# Exploring a nanobody's interface with an acetyltransferase

The target is an acetyltransferase from Neisseriaceae.

Target sequence: MQTRIIPLAACPRHIEQLALALHAEWQDFAPWSEMEKIRAYYARCLDGGSLPLAWLAVDGENRLLGSAALKRHDIAELPQYEYWLGDVFVLPEARGRGVGARLIEYALQQAREMALPELYLYTPDVQAVYAKYGWREIETRRHNGEIVSVMRLRLGGREGEAV

Starting nanobody, numbered sequentially: EVQLVESGGGVVQPGGSLRLSCAASGFTFSKYLMSWVRQAPGKGPEWVSSIFKKGNFAMYADSVKGRFTISRDNSKNTLYLQMNSLRPEDTALYYCAKDLRGFDGWYRSSQGTLVTVSS

Co-folded model of the target and the binder:
């Protein structure tokens, strides 16, 4: 299987399939509970000029395999943490084939090209995966009914201040 | 602590049937997509089937469509795989897997249950 990472804006026709898959797995969380909210969120990701931005993993036949996003304030109670890797999702049939790693690596490349100073995420159970990229746990908290690690990756200083 | 315990594997001839079971504990079973994943000797893990948390939608790898049926009983915290018309290429260690909130990968037991299809 050949995996390519493309901007969501390059193939917006996948939004419906992606929204259905996320709703099916995440509908018990408010952002994913209503199909129209999910569609509106991904429409904002098409702007290309500001966060949120989303990318798709597709195969050689342009079939959807997964997605990831860079976004702001993924946990509203933590406004001090501005930039987040979020919405990391691989369709069940595409799992176990390295698609997630491709999405994470591409999102990191994009975050560095945007000169983001750091990148946060939260995870209940795959801290070791993110630690391999340099994310470090900075706190734990209850979020959406489970204990998660909030992790930070420092990407360097602001452009022109990098030392 | 999440625990997944598979059973029902064994040795069968081609064309035979087996029913696998997975007893789950340590998490709210009814809130998670569940999957079967298999690993043949010398190969990486292969996704076989997934079932959504309500049990009313299921997906299958092309290699098993029409022969395998995934199901779940949320009242018993149990996942099942009915395997019919078994072929030698179905020989593998089968393990059930808890979803990682859509992440690429699974939480799975260390043991699994072995299915051997041979004449």
């Amino acid at each position: 299987m050949q995996t390519r990472i493309i901007p969501l804006a390059a193939c917006p026709r996948h939004i419906e399939q992606l929204a259905l898959a996320l709703h099916a797995e995440w509908q018990d969380f408010a952002p994913w509970s209503e199909m129209e909210k999910i569609r509106a969120y991904y429409a904002r990701c098409l702007d290309g000029g500001s966060l949120p931005l989303a990318w798709l993993a597709v195969d050689g036949e342009n079939r959807l395999l997964g997605s990831a996003a860079l976004k702001r304030h993924d946990i509203a109670e933590l406004p001090q943490y501005e930039y987040w890797l979020g919405d990391v999702f691989v369709l069940p049939e595409a799992r176990g084939r390295g698609v997630g790693a491709r999405l994470i690596e591409y999102a990191l490349q994009q975050a560095r090209e945007m000169a983001l100073p750091e990148l946060y995420l939260y995870t209940p159970d795959v801290q070791a995966v993110y630690a391999k990229y340099g994310w470090r746990e900075i706190e734990t908290r209850r979020h959406n009914g489970e204990i998660v690690s909030v992790m930070r990756l420092r990407l360097g200083g602001r452009e022109g201040e990098a030392v | 602590e999440v625990q997944l315990v598979e059973s029902g594997g064994g040795v069968v001839q081609p064309g035979g049937s087996l029913r696998l079971s997975c007893a789950a504990s340590g998490f709210t079973f009814s809130k998670y997509l569940m999957s079967w994943v298999r690993q043949a000797p010398g190969k990486g893990p292969e996704w076989v089937s997934s079932i959504f948390k309500k049990g009313n939608f299921a997906m299958y790898a092309d290699s098993v469509k029409g022969r395998f049926t995934i199901s779940r009983d949320n009242s018993k915290n149990t996942l099942y795989l009915q395997m019919n018309s078994l072929r030698p290429e179905d020989t593998a260690l089968y393990y059930c897997a808890k979803d990682l909130r859509g992440f690429d990968g699974w939480y799975r037991s260390s043991q699994g249950t072995l299915v051997t299809v041979s004449s």

All structures and effects of sequence changes described here are computed predictions, not measurements.

## 1. Y32I

The binder's Y32 only grazes the target's E146. Is Y32I worth making?

Not for binding, as no change is expected, and the starting design remains the running best. I32 has no lasting target contact, suggesting that the tyrosine contributes little here.

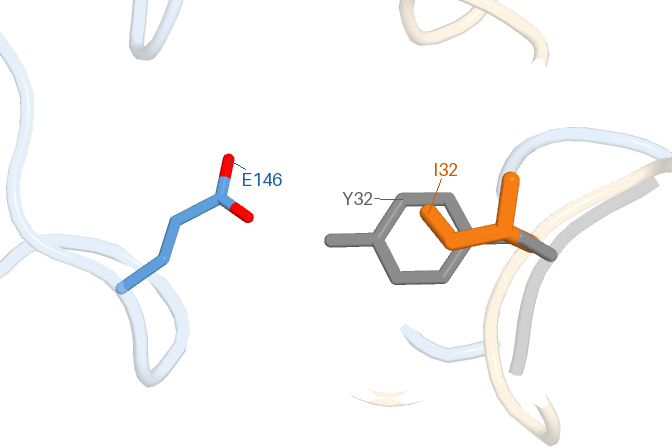
Y32I near target E146, with the old side chain gray, the new one orange and the target blue. The close-ups each come from a single predicted structure, whose polar contacts are dashed; the text goes by what most predictions agree on, which may be fewer bonds.

## 2. F103W

Binder F103 sits among the target's V88, I104, V126, V129 and Y130. Does F103W damage the interface?

No, it is predicted to benefit binding, and this variant becomes the running best. W103 trades target Y130 for G100 and adds a backbone hydrogen bond to R95, while binder D104 gains contacts with target G96, G98 and V99. The larger ring may fill this hydrophobic pocket better and help seat its neighbour.

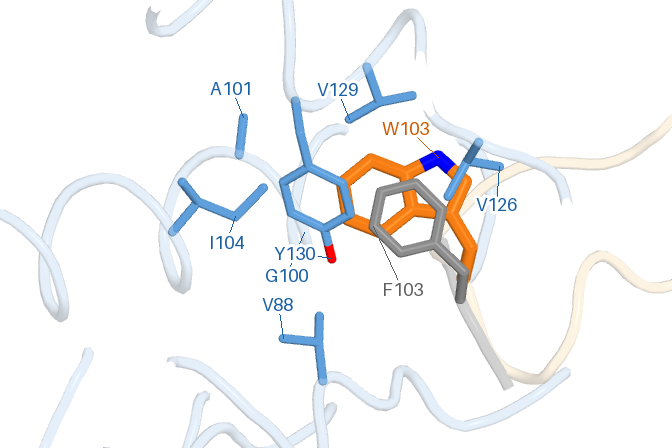
F103W among target V88, G100, I104, V126, V129 and Y130.

## 3. W106Q

Binder W106 rests against target R95. Does W106Q undermine what the running best does well?

Yes, predicted binding weakens, so W106 stays. Q106 still touches R95, but a broad aromatic face probably suits arginine's flat, charged end better than a small amide does.

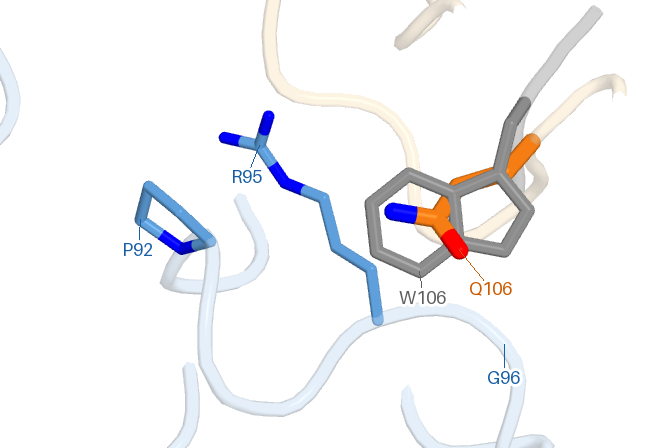
W106Q beside target P92, R95 and G96.

## 4. D104Q

Binder D104 touches target V90 and hydrogen-bonds to the backbone of G96, G98, V99 and G100. Would D104Q pay off?

Probably not; binding is predicted to fall sharply, and D104 stays. The variant cannot be reliably placed on the target. A short, negative aspartate plausibly fits the backbone NH groups at the start of this target helix as a longer, neutral glutamine cannot.

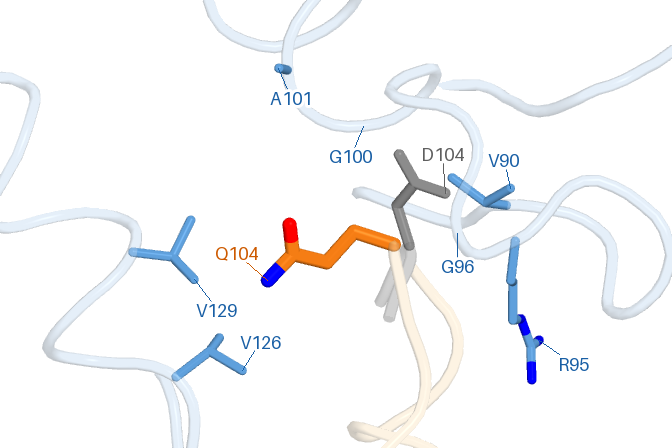
D104Q with target V90, R95, G96 and G100.

## 5. R101Y and W103I

Binder R101 contacts target W26 and F29 and forms a salt bridge with E146, while binder W103 fills the hydrophobic pocket. Do R101Y and W103I together harm the interface?

Yes, predicted binding suffers greatly, and neither swap is kept. No dependable bound arrangement emerges. Losing the salt bridge or underfilling the pocket could be responsible, but the effects cannot be separated.

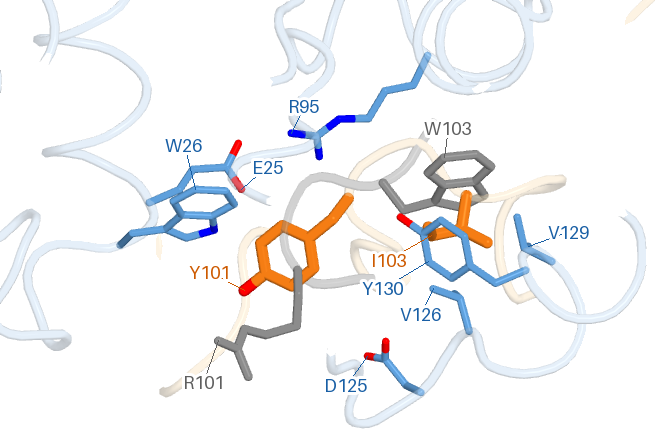
R101Y and W103I laid onto the earlier design's pose, near target W26, R95, D125, V126 and V129.

## 6. F52H and K53Y

Binder F52 lies against target A24 and E25, and binder K53 bonds to E25's backbone and pairs with D28. Do F52H and K53Y set the running best back?

No, the variant is predicted to keep pace, though it is not adopted. H52 hydrogen-bonds to target A24 and Q27, and Y53 to D28. Binder K54 takes over the salt bridge, so the exchanges may simply balance.

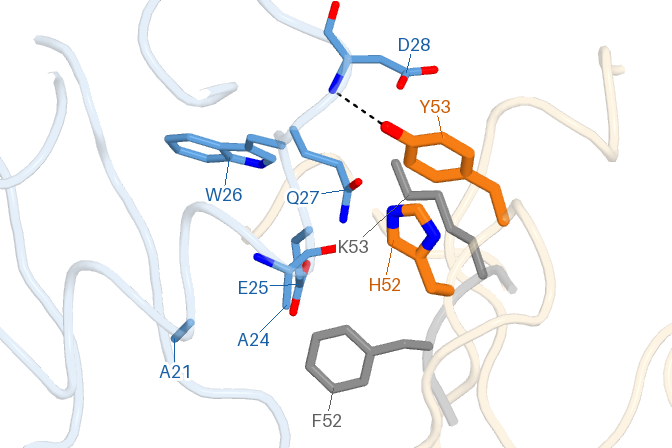
F52H and K53Y beside target A24, E25, Q27 and D28.

## 7. L33Y

Binder L33 nestles against target E25 and P92. Is L33Y a worthwhile swap?

Probably not; modelled binding falls, and L33 stays. Y33 touches E25 but not P92, and binder D104 loses its backbone-to-backbone bond with target G96. The bulkier ring may nudge the interface out of alignment.

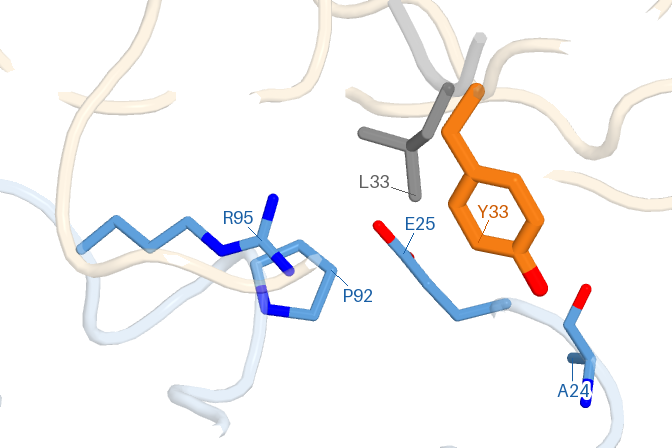
L33Y near target A24, E25, P92 and R95.

## 8. R101H

Binder R101 reaches target W26, F29 and E146. Does R101H hurt the interface?

No, stronger binding is predicted, making this the running best. H101 retains the W26 and F29 contacts, adds packing against target P124, and hydrogen-bonds to D125 and E146. Binder Y32 also bonds to E146. A compact polar ring seems to fit well enough to outweigh the lost salt bridge.

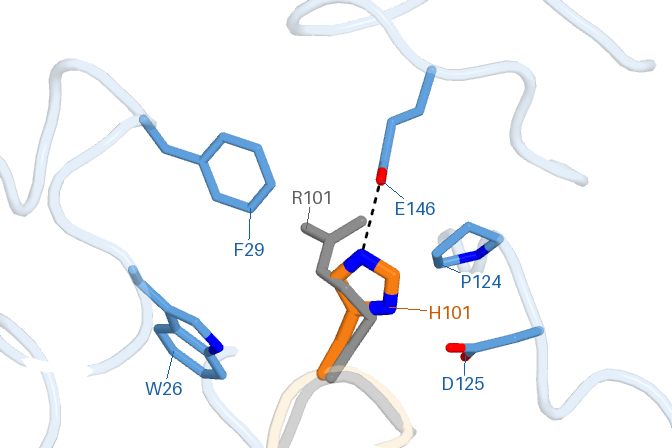
R101H among target W26, F29, P124, D125 and E146.

## 9. F57I

Binder F57 has no persistent contact with the target. Does F57I weaken the running best?

No, predicted binding stays level, and the running best is unchanged. I57 does not engage the target either, which probably explains the indifference.

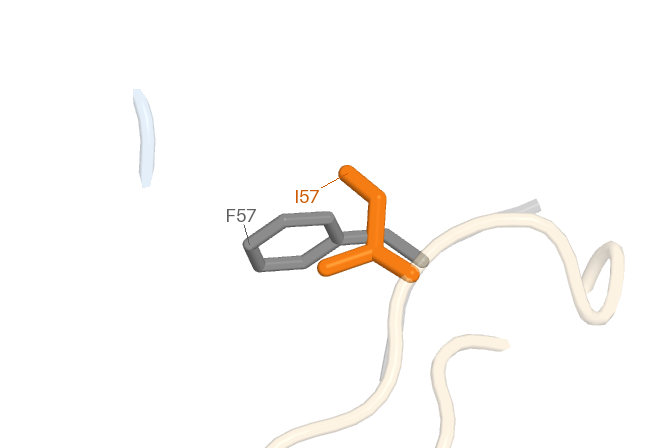
F57I, with no target residue close enough to draw.

## 10. D104L

Binder D104 holds the target backbone at G96 and G98 through G100. Is there anything to gain from D104L?

Probably not; a large loss of binding is predicted, and D104 stays. The variant's placement is uncertain. Leucine is close to aspartate in size but its side chain cannot hydrogen-bond, so this result and D104Q together suggest a need for the carboxylate.

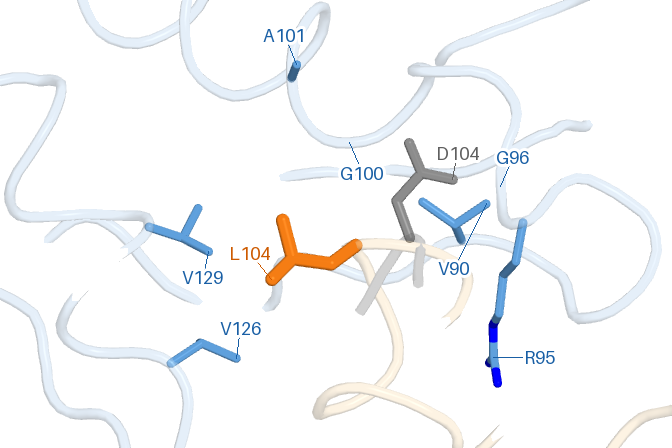
D104L with target V90, R95, G96 and G100.

## 11. Y32H

Binder Y32 now hydrogen-bonds to target E146. Does Y32H damage the interface?

No, binding is expected to hold, and the running best stands. H32 makes no stable target contact, so that hydrogen bond appears dispensable.

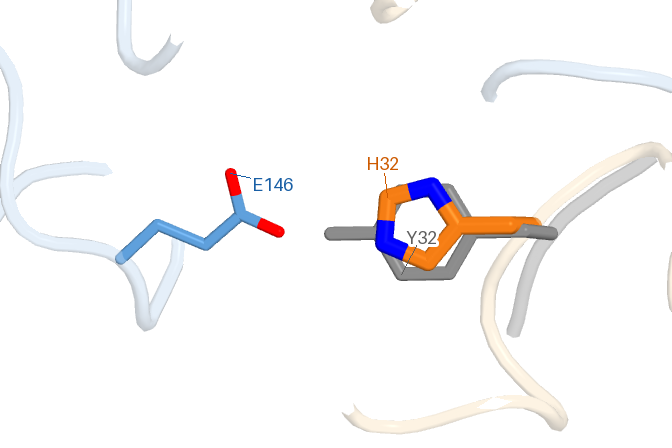
Y32H near target E146.

## 12. S50W

Binder S50 just brushes target P92. Does S50W undercut the running best?

Yes, predicted binding declines, so S50 stays. W50 presses on P92 and hydrogen-bonds to target E93, but binder Y32 and D104 lose contacts with target E146 and G98, respectively. The added bulk may shift the binder at a cost the new contacts cannot repay.

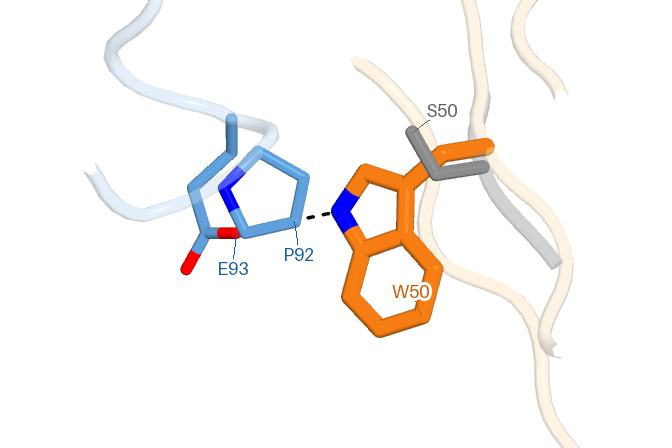
S50W beside target P92 and E93.

## 13. Y32H and F52I

Binder Y32 bonds to target E146, and binder F52 leans on target A24 and E25. Are Y32H and F52I worth making together?

Probably, yes. A gain in binding is predicted, and both swaps enter the running best. H32 lets go of the target, I52 only skims A24, and binder D99 loses its salt bridge with target R95. Y32H alone is neutral, which points to F52I or the combination, but the contacts do not explain the gain.

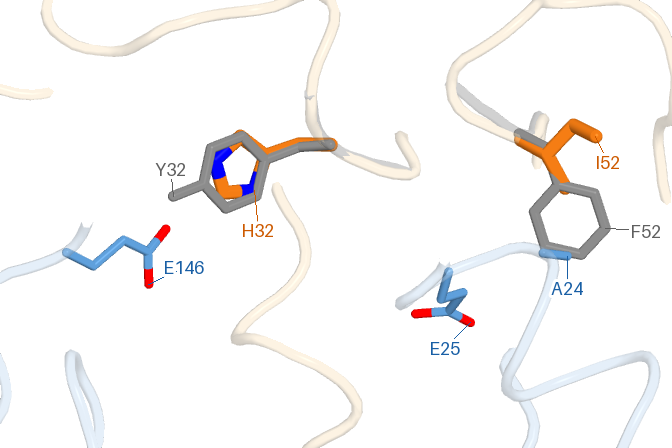
Y32H and F52I with target A24, E25 and E146.

## 14. L100N

Binder L100 lies against target D125 and V126. Does L100N impair the interface?

Yes, predicted binding drops steeply, and L100 stays. N100 touches the same residues, but a polar amide is probably a poor substitute for leucine against the hydrophobic V126.

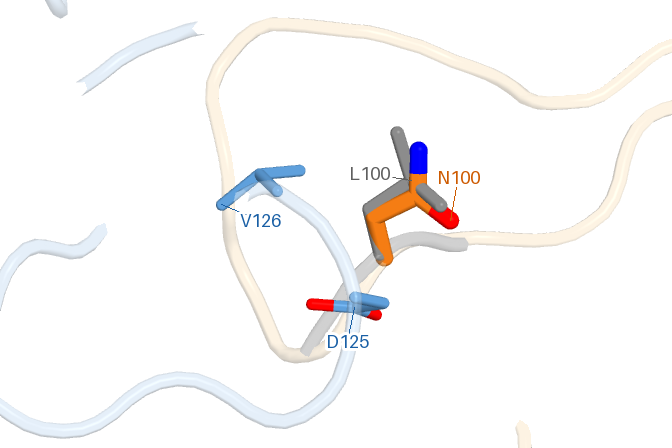
L100N beside target D125 and V126.

## 15. D99H

Binder D99 sits close to target E25, another negative charge. Does D99H undermine the running best?

Yes, modelled binding is far weaker, so D99 stays. H99 touches and hydrogen-bonds to target R95, but binder H101 loses its backbone bond to target W26, and binder K53 its packing against E25. Disturbing the binding loop may cost more than relieving the repulsion saves.

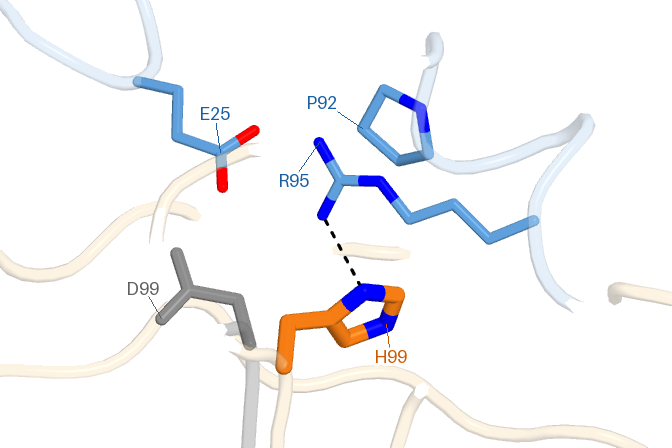
D99H near target E25, P92 and R95.

## 16. L33E

Binder L33 contacts target E25 and P92. Would L33E be worth it?

Probably not; binding is predicted to fall heavily, and L33 stays. E33 forms a salt bridge with target R95 but gives up leucine's packing and brings a negative charge near E25. As with L33Y, losing the snug fit against P92 may matter.

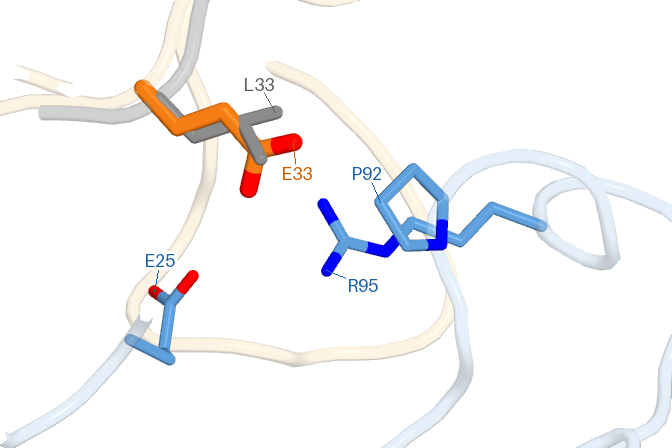
L33E near target E25, P92 and R95.

## 17. L100N and H101S

Binder L100 touches target D125 and V126, while binder H101 contacts target W26, F29, P124, D125 and E146. Do L100N and H101S together damage the interface?

Yes, predicted binding suffers badly, and neither is kept. N100 touches only V126, and S101 retains only P124 and D125. L100N alone already causes a large loss, so serine evidently fails to rescue it, but its own cost is unclear.

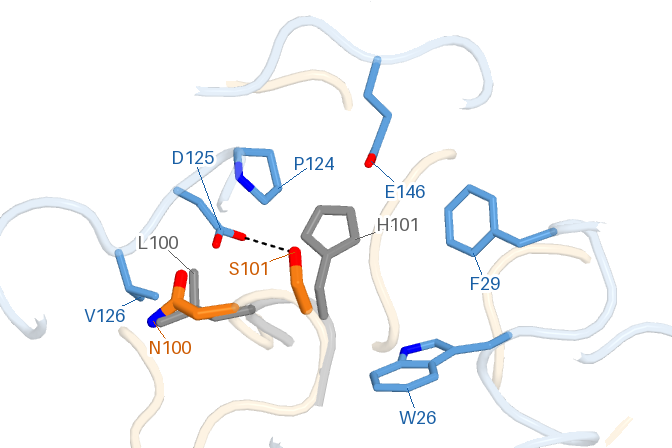
L100N and H101S with target W26, F29, P124, D125, V126 and E146.

## What this target wants from a binder

The best design carries Y32H, F52I, R101H and F103W. It is predicted to bind far better than the starting nanobody, with a confidently modelled interface.

Final sequence: EVQLVESGGGVVQPGGSLRLSCAASGFTFSKHLMSWVRQAPGKGPEWVSSIIKKGNFAMYADSVKGRFTISRDNSKNTLYLQMNSLRPEDTALYYCAKDLHGWDGWYRSSQGTLVTVSS

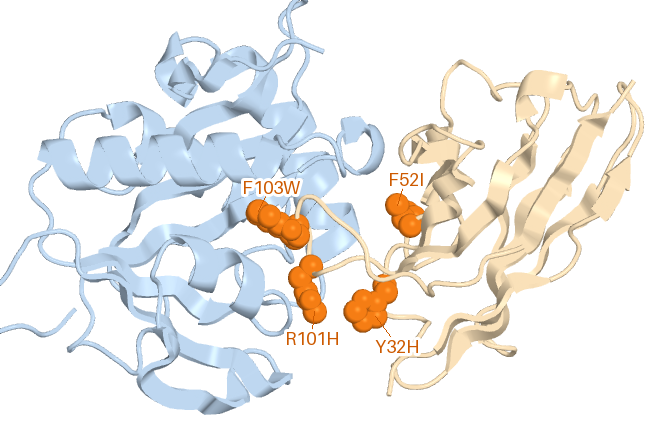
The final complex, with the target pale blue, the binder pale orange and the swapped side chains H32, I52, H101 and W103 as orange spheres.

The predictions favor an interface built around binder positions 99 to 106. They prefer tryptophan at 103 for the pocket formed by target V88, I104, V126 and V129, and aspartate at 104 for the target backbone from G96 to G100. They also favor a compact, hydrogen-bonding histidine at 101, a hydrophobic leucine at 100, aspartate over histidine at 99, and an aromatic face at 106 against target R95.

Outside that loop, the predictions favor leucine at binder position 33 and a small residue at 50. Positions 32, 52, 53 and 57 are more forgiving, with I52 helping alongside H32. The swaps to avoid are those that remove the carboxylate at 104, make 100 or 106 polar, add bulk at 33 or 50, or put a negative charge at 33, even when they offer a new hydrogen bond or salt bridge.